Researcher: The surface this antibody Fv covers is a patch of loops and adjoining helices on the thioredoxin domain of Pseudomonas fluorescens DsbD, a thiol:disulfide interchange protein.

The target is: VTAHDAFTTVKSPAELQGALDSARAQGQWVLLDYYADWCVSCKIMEKTVFGQPQVLEALKDVRLLRLDVTLDNADGRELLSRYKVPGPPSMLWIGPDGSERRSQRITGEVDANAFLQRWTQTRE

The starting design is: VH: QITLKESGPTLVKPTQTLTLTCSFSGFSLNTNNVRVGWIRQPPGKALEWLALIIYDIDPIHTTSLKTRLTISKDTSKNQVVLTMTNMDPVDTATYYCARSVLINGVGSYPFDIWGQGTTVTVSS VL: ELVLTQPPSVSAAPGQKVTISCSGSSSIVVYQRVSWYQQLPGTAPKLLIYDNNKRPSGIPDRFSGSKSGTSATLGITGLQTGDEADYYCGTFDGRSGLHVFGGGTELTVL

Folding the sequences together gives this model.
């Protein structure tokens, strides 16, 4: 399973809300991954973080949502504004209660080990 | 021990093409989290980043010199090669290669280890 | 376009403290992490601070870094004549993949 296959791509606020509602109904954690095709660090982490089997295993029960803001359009701007994110790369954790663990955001590029340490801290 | 060393001509005539080689040891370019960059410094002036070679992502060049720069690697020889076309006296500088890495798996890809530099004079 | 601005020079007496600023030209710099480099006369630059405030092994703790908003600061306490050097801030813009250095600050210890 590749990182591309594991993430559900979201391009609109309505898609995001639907996915968040579904995850909450199932008691799932959510990872929001703000991504763009023009984002060099995003493409690097695709390989170095989300392409790593140990990372995908650690995230197996997490709803993985990729917020695609490649196009500078109203939907992308609204996705960014919803969580006050200035741009990719940004990764946010939404708990089973539907609330973000804001102190645990990952902004900028990280490697697989640093990512996994943050997830461990978040899920406590 | 990690080292990098620049080699190439020290004198180049205007309009000629400069080719510089960075030979390194103590690490490999076999992951996208370890990179090699080129930085130059004209006499008495500031550092100017030129280009970056990444393992499995296309090279990146400073915008102003993009049409003049090519960067390539030979991972079997632990070498990176910078080519700069149409040299001009204003390109007289010390040219450094340096390793760029995510220290402790987070951050900004600082240039943590630098070569000693090679001074290139462009003069008729 | 990301531009990092530093004062051209600063000075202070031995034993004193000095700060060197590095200001970004864009609000996106809020997420960028700043590195600092020391360049002693006639030598290659050396990494002094990374990730805004972290020191590589071998850098004494009288060198410190901080960042607030679009501005970063290098602090040097207990100034020594051997600290006379040029100091550069730098950052990596993960969106474009570009590295940027500030214009450099010449520190004189008087």
């Amino acid at each position: 399973v590749t990182a591309h296959d594991a993430f559900t791509t979201v391009k609109s606020p309505a898609e995001l809300q639907g996915a968040l509602d579904s995850a909450r109904a199932q008691g799932q954690w959510v990872l929001l991954d703000y991504y763009a095709d023009w984002c060099v660090s995003c493409k690097i982490m695709e390989k170095t973080v989300f392409g790593q089997p140990q990372v995908l295993e650690a995230l197996k029960d997490v709803r993985l949502l990729r917020l695609d803001v490649t196009l500078d359009n109203a939907d992308g701007r609204e996705l960014l504004s919803r969580y006050k994110v200035p741009g990719p790369p940004s990764m946010l954790w939404i708990g089973p209660d539907g609330s973000e663990r804001r102190s645990q955001r990952i902004t900028g590029e990280v490697d697989a080990n640093a990512f996994l340490q943050r997830w461990t801290q978040t899920r406590e | 021990q990690i080292t990098l060393k620049e080699s190439g001509p020290t004198l180049v005539k205007p309009t000629q093409t400069l080719t510089l080689t960075c030979s390194f040891s103590g690490f490999s370019l076999n992951t996208n989290n370890v990179r090699v960059g080129w930085i130059r410094q004209p006499p008495g002036k500031a550092l100017e980043w030129l280009a970056l070679i990444i393992y499995d992502i296309d090279p990146i060049h400073t915008t102003s010199l993009k049409t003049r720069l090519t960067i390539s690697k030979d991972t079997s020889k632990n070498q990176v090669v910078l080519t700069m076309t149409n040299m001009d006296p204003v390109d007289t500088a010390t040219y450094y290669c340096a390793r760029s890495v995510l220290i402790n798996g987070v951050g900004s890809y600082p240039f943590d280890i630098w070569g000693q530099g090679t001074t290139v004079t462009v003069s008729s | 376009e990301l531009v990092l601005t530093q004062p051209p020079s600063v000075s202070a007496a031995p034993g004193q403290k000095v700060t060197i600023s590095c200001s970004g030209s864009s609000s996106i710099v809020v997420y960028q992490r700043v590195s600092w480099y020391q360049q002693l006369p006639g030598t290659a630059p050396k990494l002094l601070i990374y990730d805004n405030n972290k020191r590589p092994s071998g850098i004494p703790d009288r060198f410190s870094g901080s960042k607030s908003g679009t501005s970063a600061t290098l602090g040097i306490t207990g100034l020594q004549t051997g600290d006379e050097a040029d100091y550069y801030c730098g950052t990596f813009d993960g969106r474009s993949g570009l590295h940027v250095f500030g214009g450099g600050t010449e520190l004189t210890v008087l």

Modeller: The structures and outcomes here are computed predictions, not measurements of binding. H: and L: mark the binder's heavy and light chains, and target residues have no prefix. Numbering runs sequentially along each chain, not by an antibody scheme.

Researcher: How does L:G94N change binding?

Modeller: It boosts predicted binding and enters the working design. In CDR-L3, glycine bonds to V40 and S41 through its backbone alone. Asparagine adds an amide that hydrogen-bonds to both, and it rests against C39, which probably explains the gain.

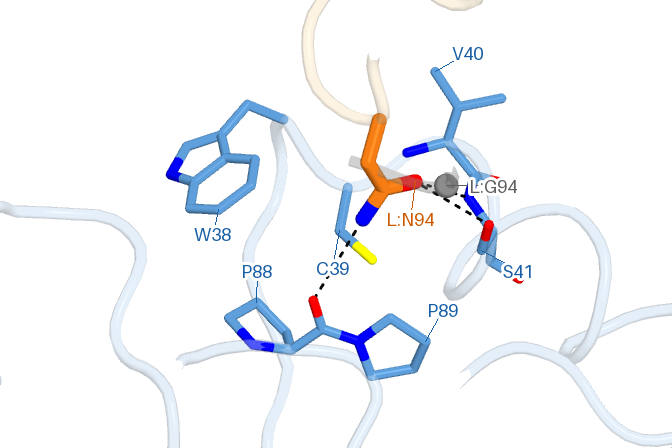
L:G94N is shown near C39, V40 and S41, with the old side chain gray, the new one orange and target residues blue. Each close-up shows one of several predicted models, with close polar atoms joined by dashes; only those that persist from model to model count as bonds in the text.

Researcher: Do L:R33Q and L:R95V together make the association less stable?

Modeller: Yes, the modelled association is less stable, so neither stays. In CDR-L1, glutamine loses the arginine's hydrogen bonds to T107. In CDR-L3, valine still meets W38 and gains a backbone bond to V40, while L:N94 loses a bond there. Losing T107 plausibly hurts, but the two effects cannot be separated.

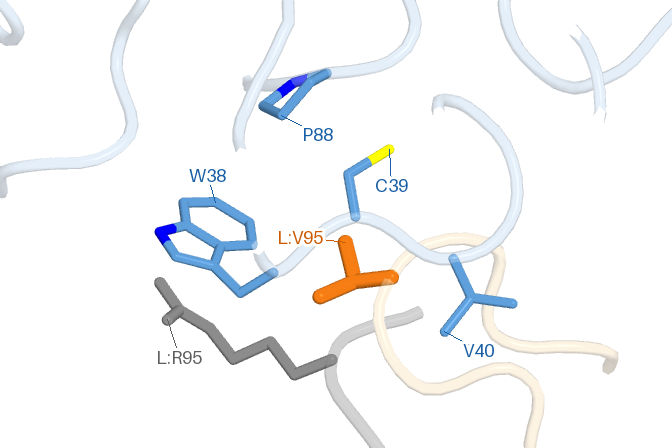
L:R95V is shown with W38, C39, V40 and P88.

Researcher: Would L:R95S alone make a stronger or a weaker candidate?

Modeller: A far weaker one, by prediction, so arginine stays. Serine likewise keeps W38 and gains the V40 backbone bond. Elsewhere, contacts shift, and hydrogen bonds from H:N33 to D111 and L:R33 to T107 disappear. The local contacts do not explain so large a drop.

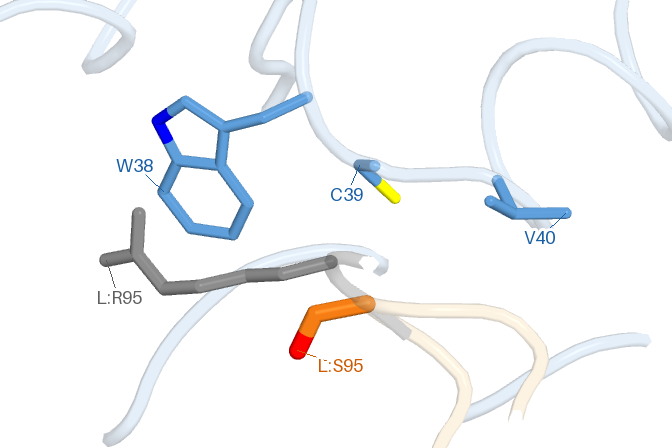
L:R95S is shown with W38, C39 and V40.

Researcher: With H:Y109W, is binding tightened or loosened?

Modeller: Tightened, going by the prediction, and the change is kept. In the working design, this CDR-H3 tyrosine simply lies against E109. Tryptophan also hydrogen-bonds to it, suggesting that a broad ring with an NH donor suits this acidic spot.

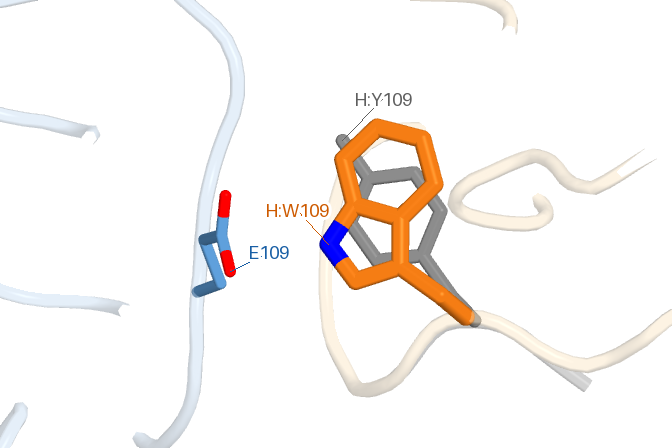
H:Y109W is shown beside the target's E109.

Researcher: Do H:G105H and H:W109R improve complementarity?

Modeller: No, predicted binding worsens sharply, and both are dropped. Beforehand, H:G105 bonds to the D111 backbone and H:W109 engages E109. Afterwards, the binder cannot be placed reliably, so there are no new contacts to interpret, and neither CDR-H3 change can be blamed alone.

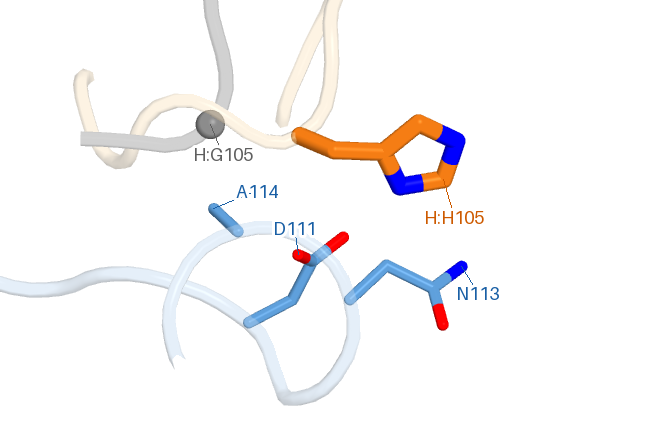
H:G105H is shown with D111, N113 and A114.

Researcher: Briefly, what do H:I57M and L:N94L do to binding?

Modeller: They greatly erode predicted binding, so the working design stands. Methionine in CDR-H2 touches I44 as isoleucine does. Leucine keeps a backbone bond to V40 but loses the C39 contact and the amide's hydrogen bonds. That loss is the likelier cause, though it is not isolated.

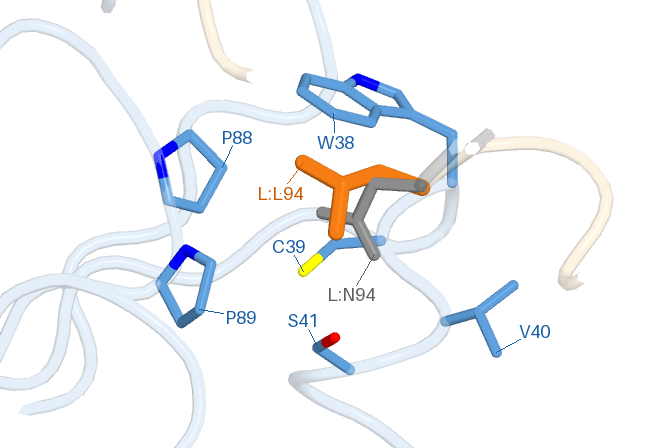
L:N94L is shown with C39, V40, S41 and P89.

Researcher: Does H:N104G make the association less stable?

Modeller: Yes, computed stability falls, and asparagine stays. Either residue at this CDR-H3 position only grazes A114. Elsewhere, contacts with E109, V40 and C39 are lost, while L:N94 gains others with S41 and P89. Glycine may make the loop too flexible, but the contacts give no clear answer.

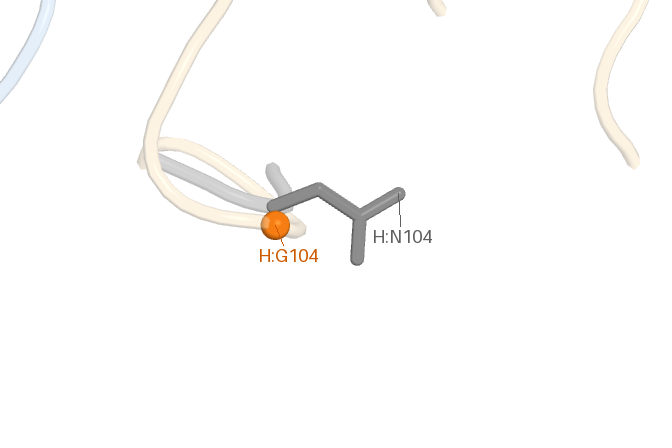
H:N104G is shown with no target residue near enough to draw.

Researcher: Would the H:R35H design be a stronger or a weaker candidate?

Modeller: Much weaker, the prediction suggests, so it is set aside. This CDR-H1 arginine forms a salt bridge with E109, and with histidine no dependable binding arrangement emerges. Being shorter and mostly uncharged, histidine probably cannot replace that pairing.

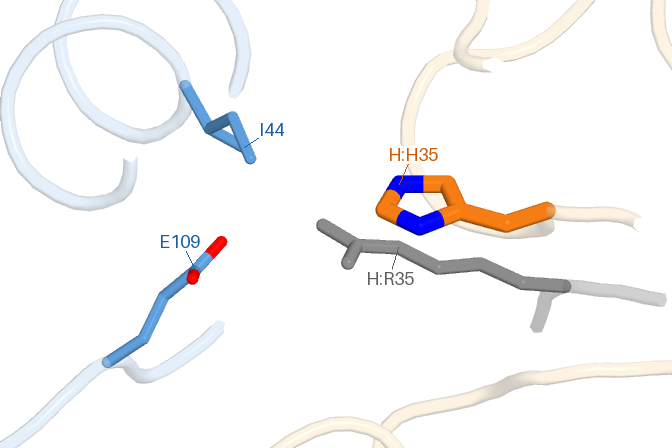
H:R35H is shown with I44 and E109.

Researcher: Does H:I57L tighten or loosen binding?

Modeller: Seemingly neither, as modelled, so isoleucine remains. Leucine keeps the contact with I44 and adds one with K47. This helix face appears to accept either similarly sized hydrophobic side chain.

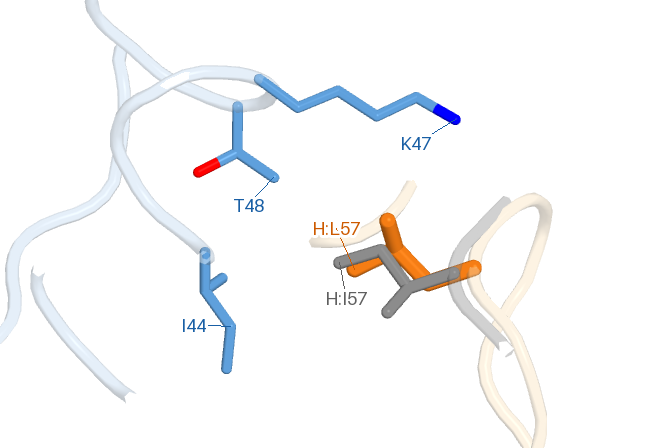
H:I57L is shown with I44, K47 and T48.

Researcher: Do L:Q32F and L:F92L improve the fit to the target?

Modeller: Yes, predicted binding improves, and both carry forward. Neither L:Q32 nor L:F32 in CDR-L1 makes a lasting target contact. In CDR-L3, leucine gives up phenylalanine's contact with V40 and only brushes S41 and E109. Their neighbours gain, however: L:Y31 hydrogen-bonds to S90 and meets T107, and L:N94 adds a backbone bond to S41, although a few other contacts go. The pair may reshape the light-chain loops, but neither earns the credit alone.

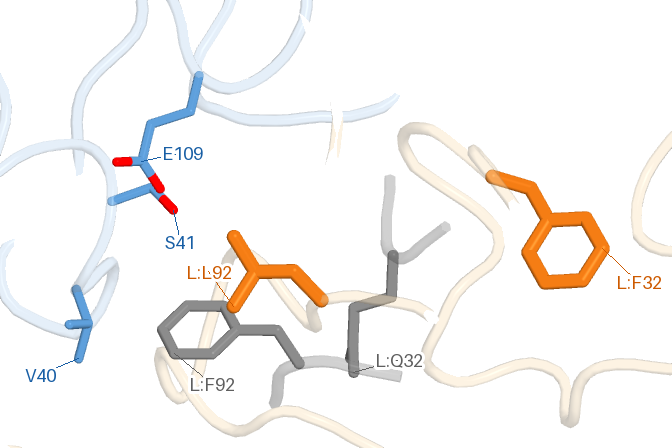
L:F92L and L:Q32F are shown with V40, S41 and E109.

Researcher: In short, how does H:D56W affect binding?

Modeller: It severely erodes expected binding and is discarded. The CDR-H2 aspartate holds K47 through a salt bridge and a backbone hydrogen bond. With tryptophan, the binder's placement is uncertain, plausibly because a bulky neutral ring replaces the lysine's charged partner.

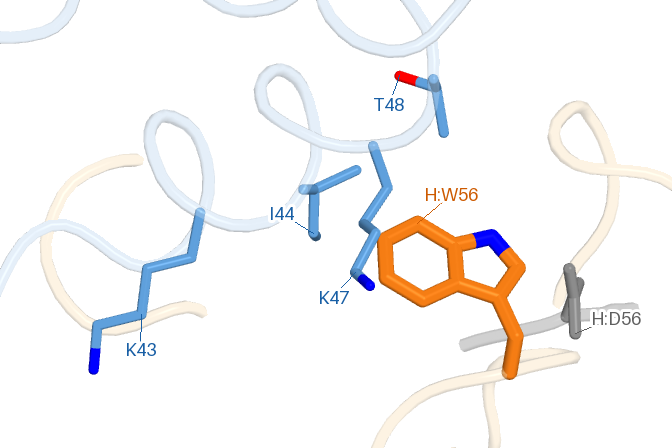
H:D56W is shown with K43, I44, K47 and T48.

Researcher: Does H:V106S make the association less stable?

Modeller: No, it is predicted to become more stable, and serine joins the working design. Valine in CDR-H3 leans on V110, whereas serine has no persistent partner. The backbone bonds from H:G105 to D111 and H:G107 to E109 also go. Meanwhile, H:W109 shifts its hydrogen bond to the E109 backbone, H:N33 meets D111, and H:I57 meets K47. The loop may settle differently around a small polar residue, though the contacts alone do not account for the gain.

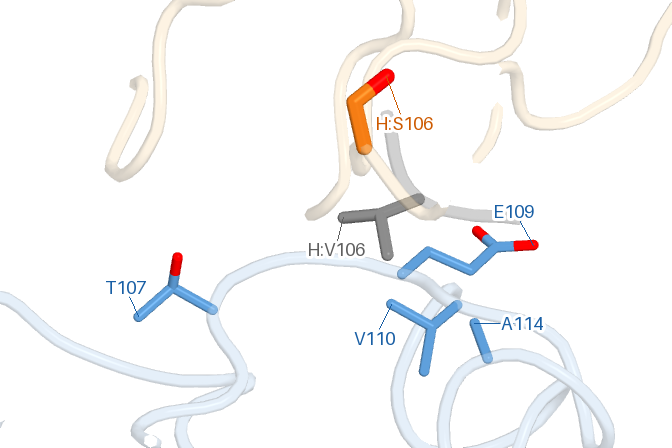
H:V106S is shown with T107, E109, V110 and A114.

Researcher: Would H:L102W give a stronger or a weaker candidate?

Modeller: A far weaker one, as computed, so leucine is retained. It sits against V110 from CDR-H3, while the tryptophan design yields no trustworthy complex. The larger ring may simply lack room.

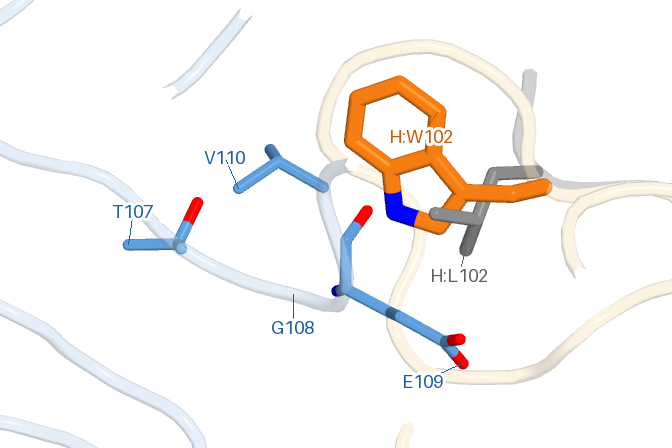
H:L102W is shown with T107, G108, E109 and V110, with the old binder laid onto the new pose.

Researcher: With L:Y31F, is binding tightened or loosened?

Modeller: Apparently neither, in the prediction, so tyrosine stays. Phenylalanine loses the S90 hydrogen bond, keeps P86 and T107, and adds P89 and G108. The salt bridge from H:D56 to K47 also drops out. Extra ring contact may offset these losses.

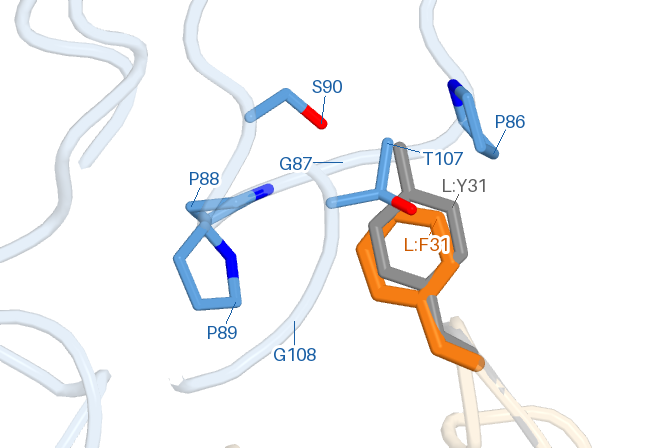
L:Y31F is shown with P86, P89, S90, T107 and G108.

Researcher: Which design comes out best overall?

Modeller: The one carrying L:G94N, H:Y109W, L:Q32F, L:F92L and H:V106S. It is predicted to bind far better than the start, with a confidently modelled interface.

Its sequence is: VH: QITLKESGPTLVKPTQTLTLTCSFSGFSLNTNNVRVGWIRQPPGKALEWLALIIYDIDPIHTTSLKTRLTISKDTSKNQVVLTMTNMDPVDTATYYCARSVLINGSGSWPFDIWGQGTTVTVSS VL: ELVLTQPPSVSAAPGQKVTISCSGSSSIVVYFRVSWYQQLPGTAPKLLIYDNNKRPSGIPDRFSGSKSGTSATLGITGLQTGDEADYYCGTLDNRSGLHVFGGGTELTVL

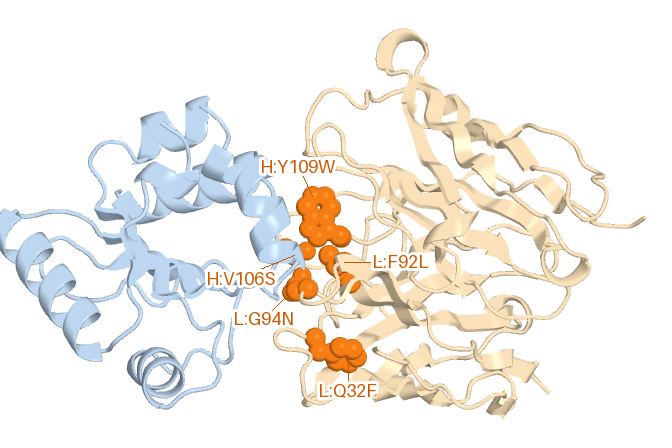
The whole final complex is shown with the target pale blue, the binder pale orange and side chains that differ from the start as orange spheres.

Researcher: What does this target want from a binder?

Modeller: On the heavy chain, the predictions favor arginine at H:35 opposite E109 and aspartate at H:56 beside K47, although that second salt bridge can lapse without evident cost. They favor tryptophan at H:109 along E109 to D111, leucine at H:102 against V110, and isoleucine or leucine at H:57 against I44.

On the light chain, they favor asparagine at L:94 for hydrogen bonds around V40 and S41, arginine at L:95 beside W38, an aromatic ring at L:31 over P86, and probably arginine at L:33 for T107. Positions with little direct contact matter too: serine at H:106, asparagine at H:104, and L:F32 paired with L:L92.

They disfavor tryptophan at H:56 or H:102, histidine at H:35, glycine at H:104 and serine at L:95. The pairs L:R33Q with L:R95V, H:G105H with H:W109R, and H:I57M with L:N94L also weaken predicted binding.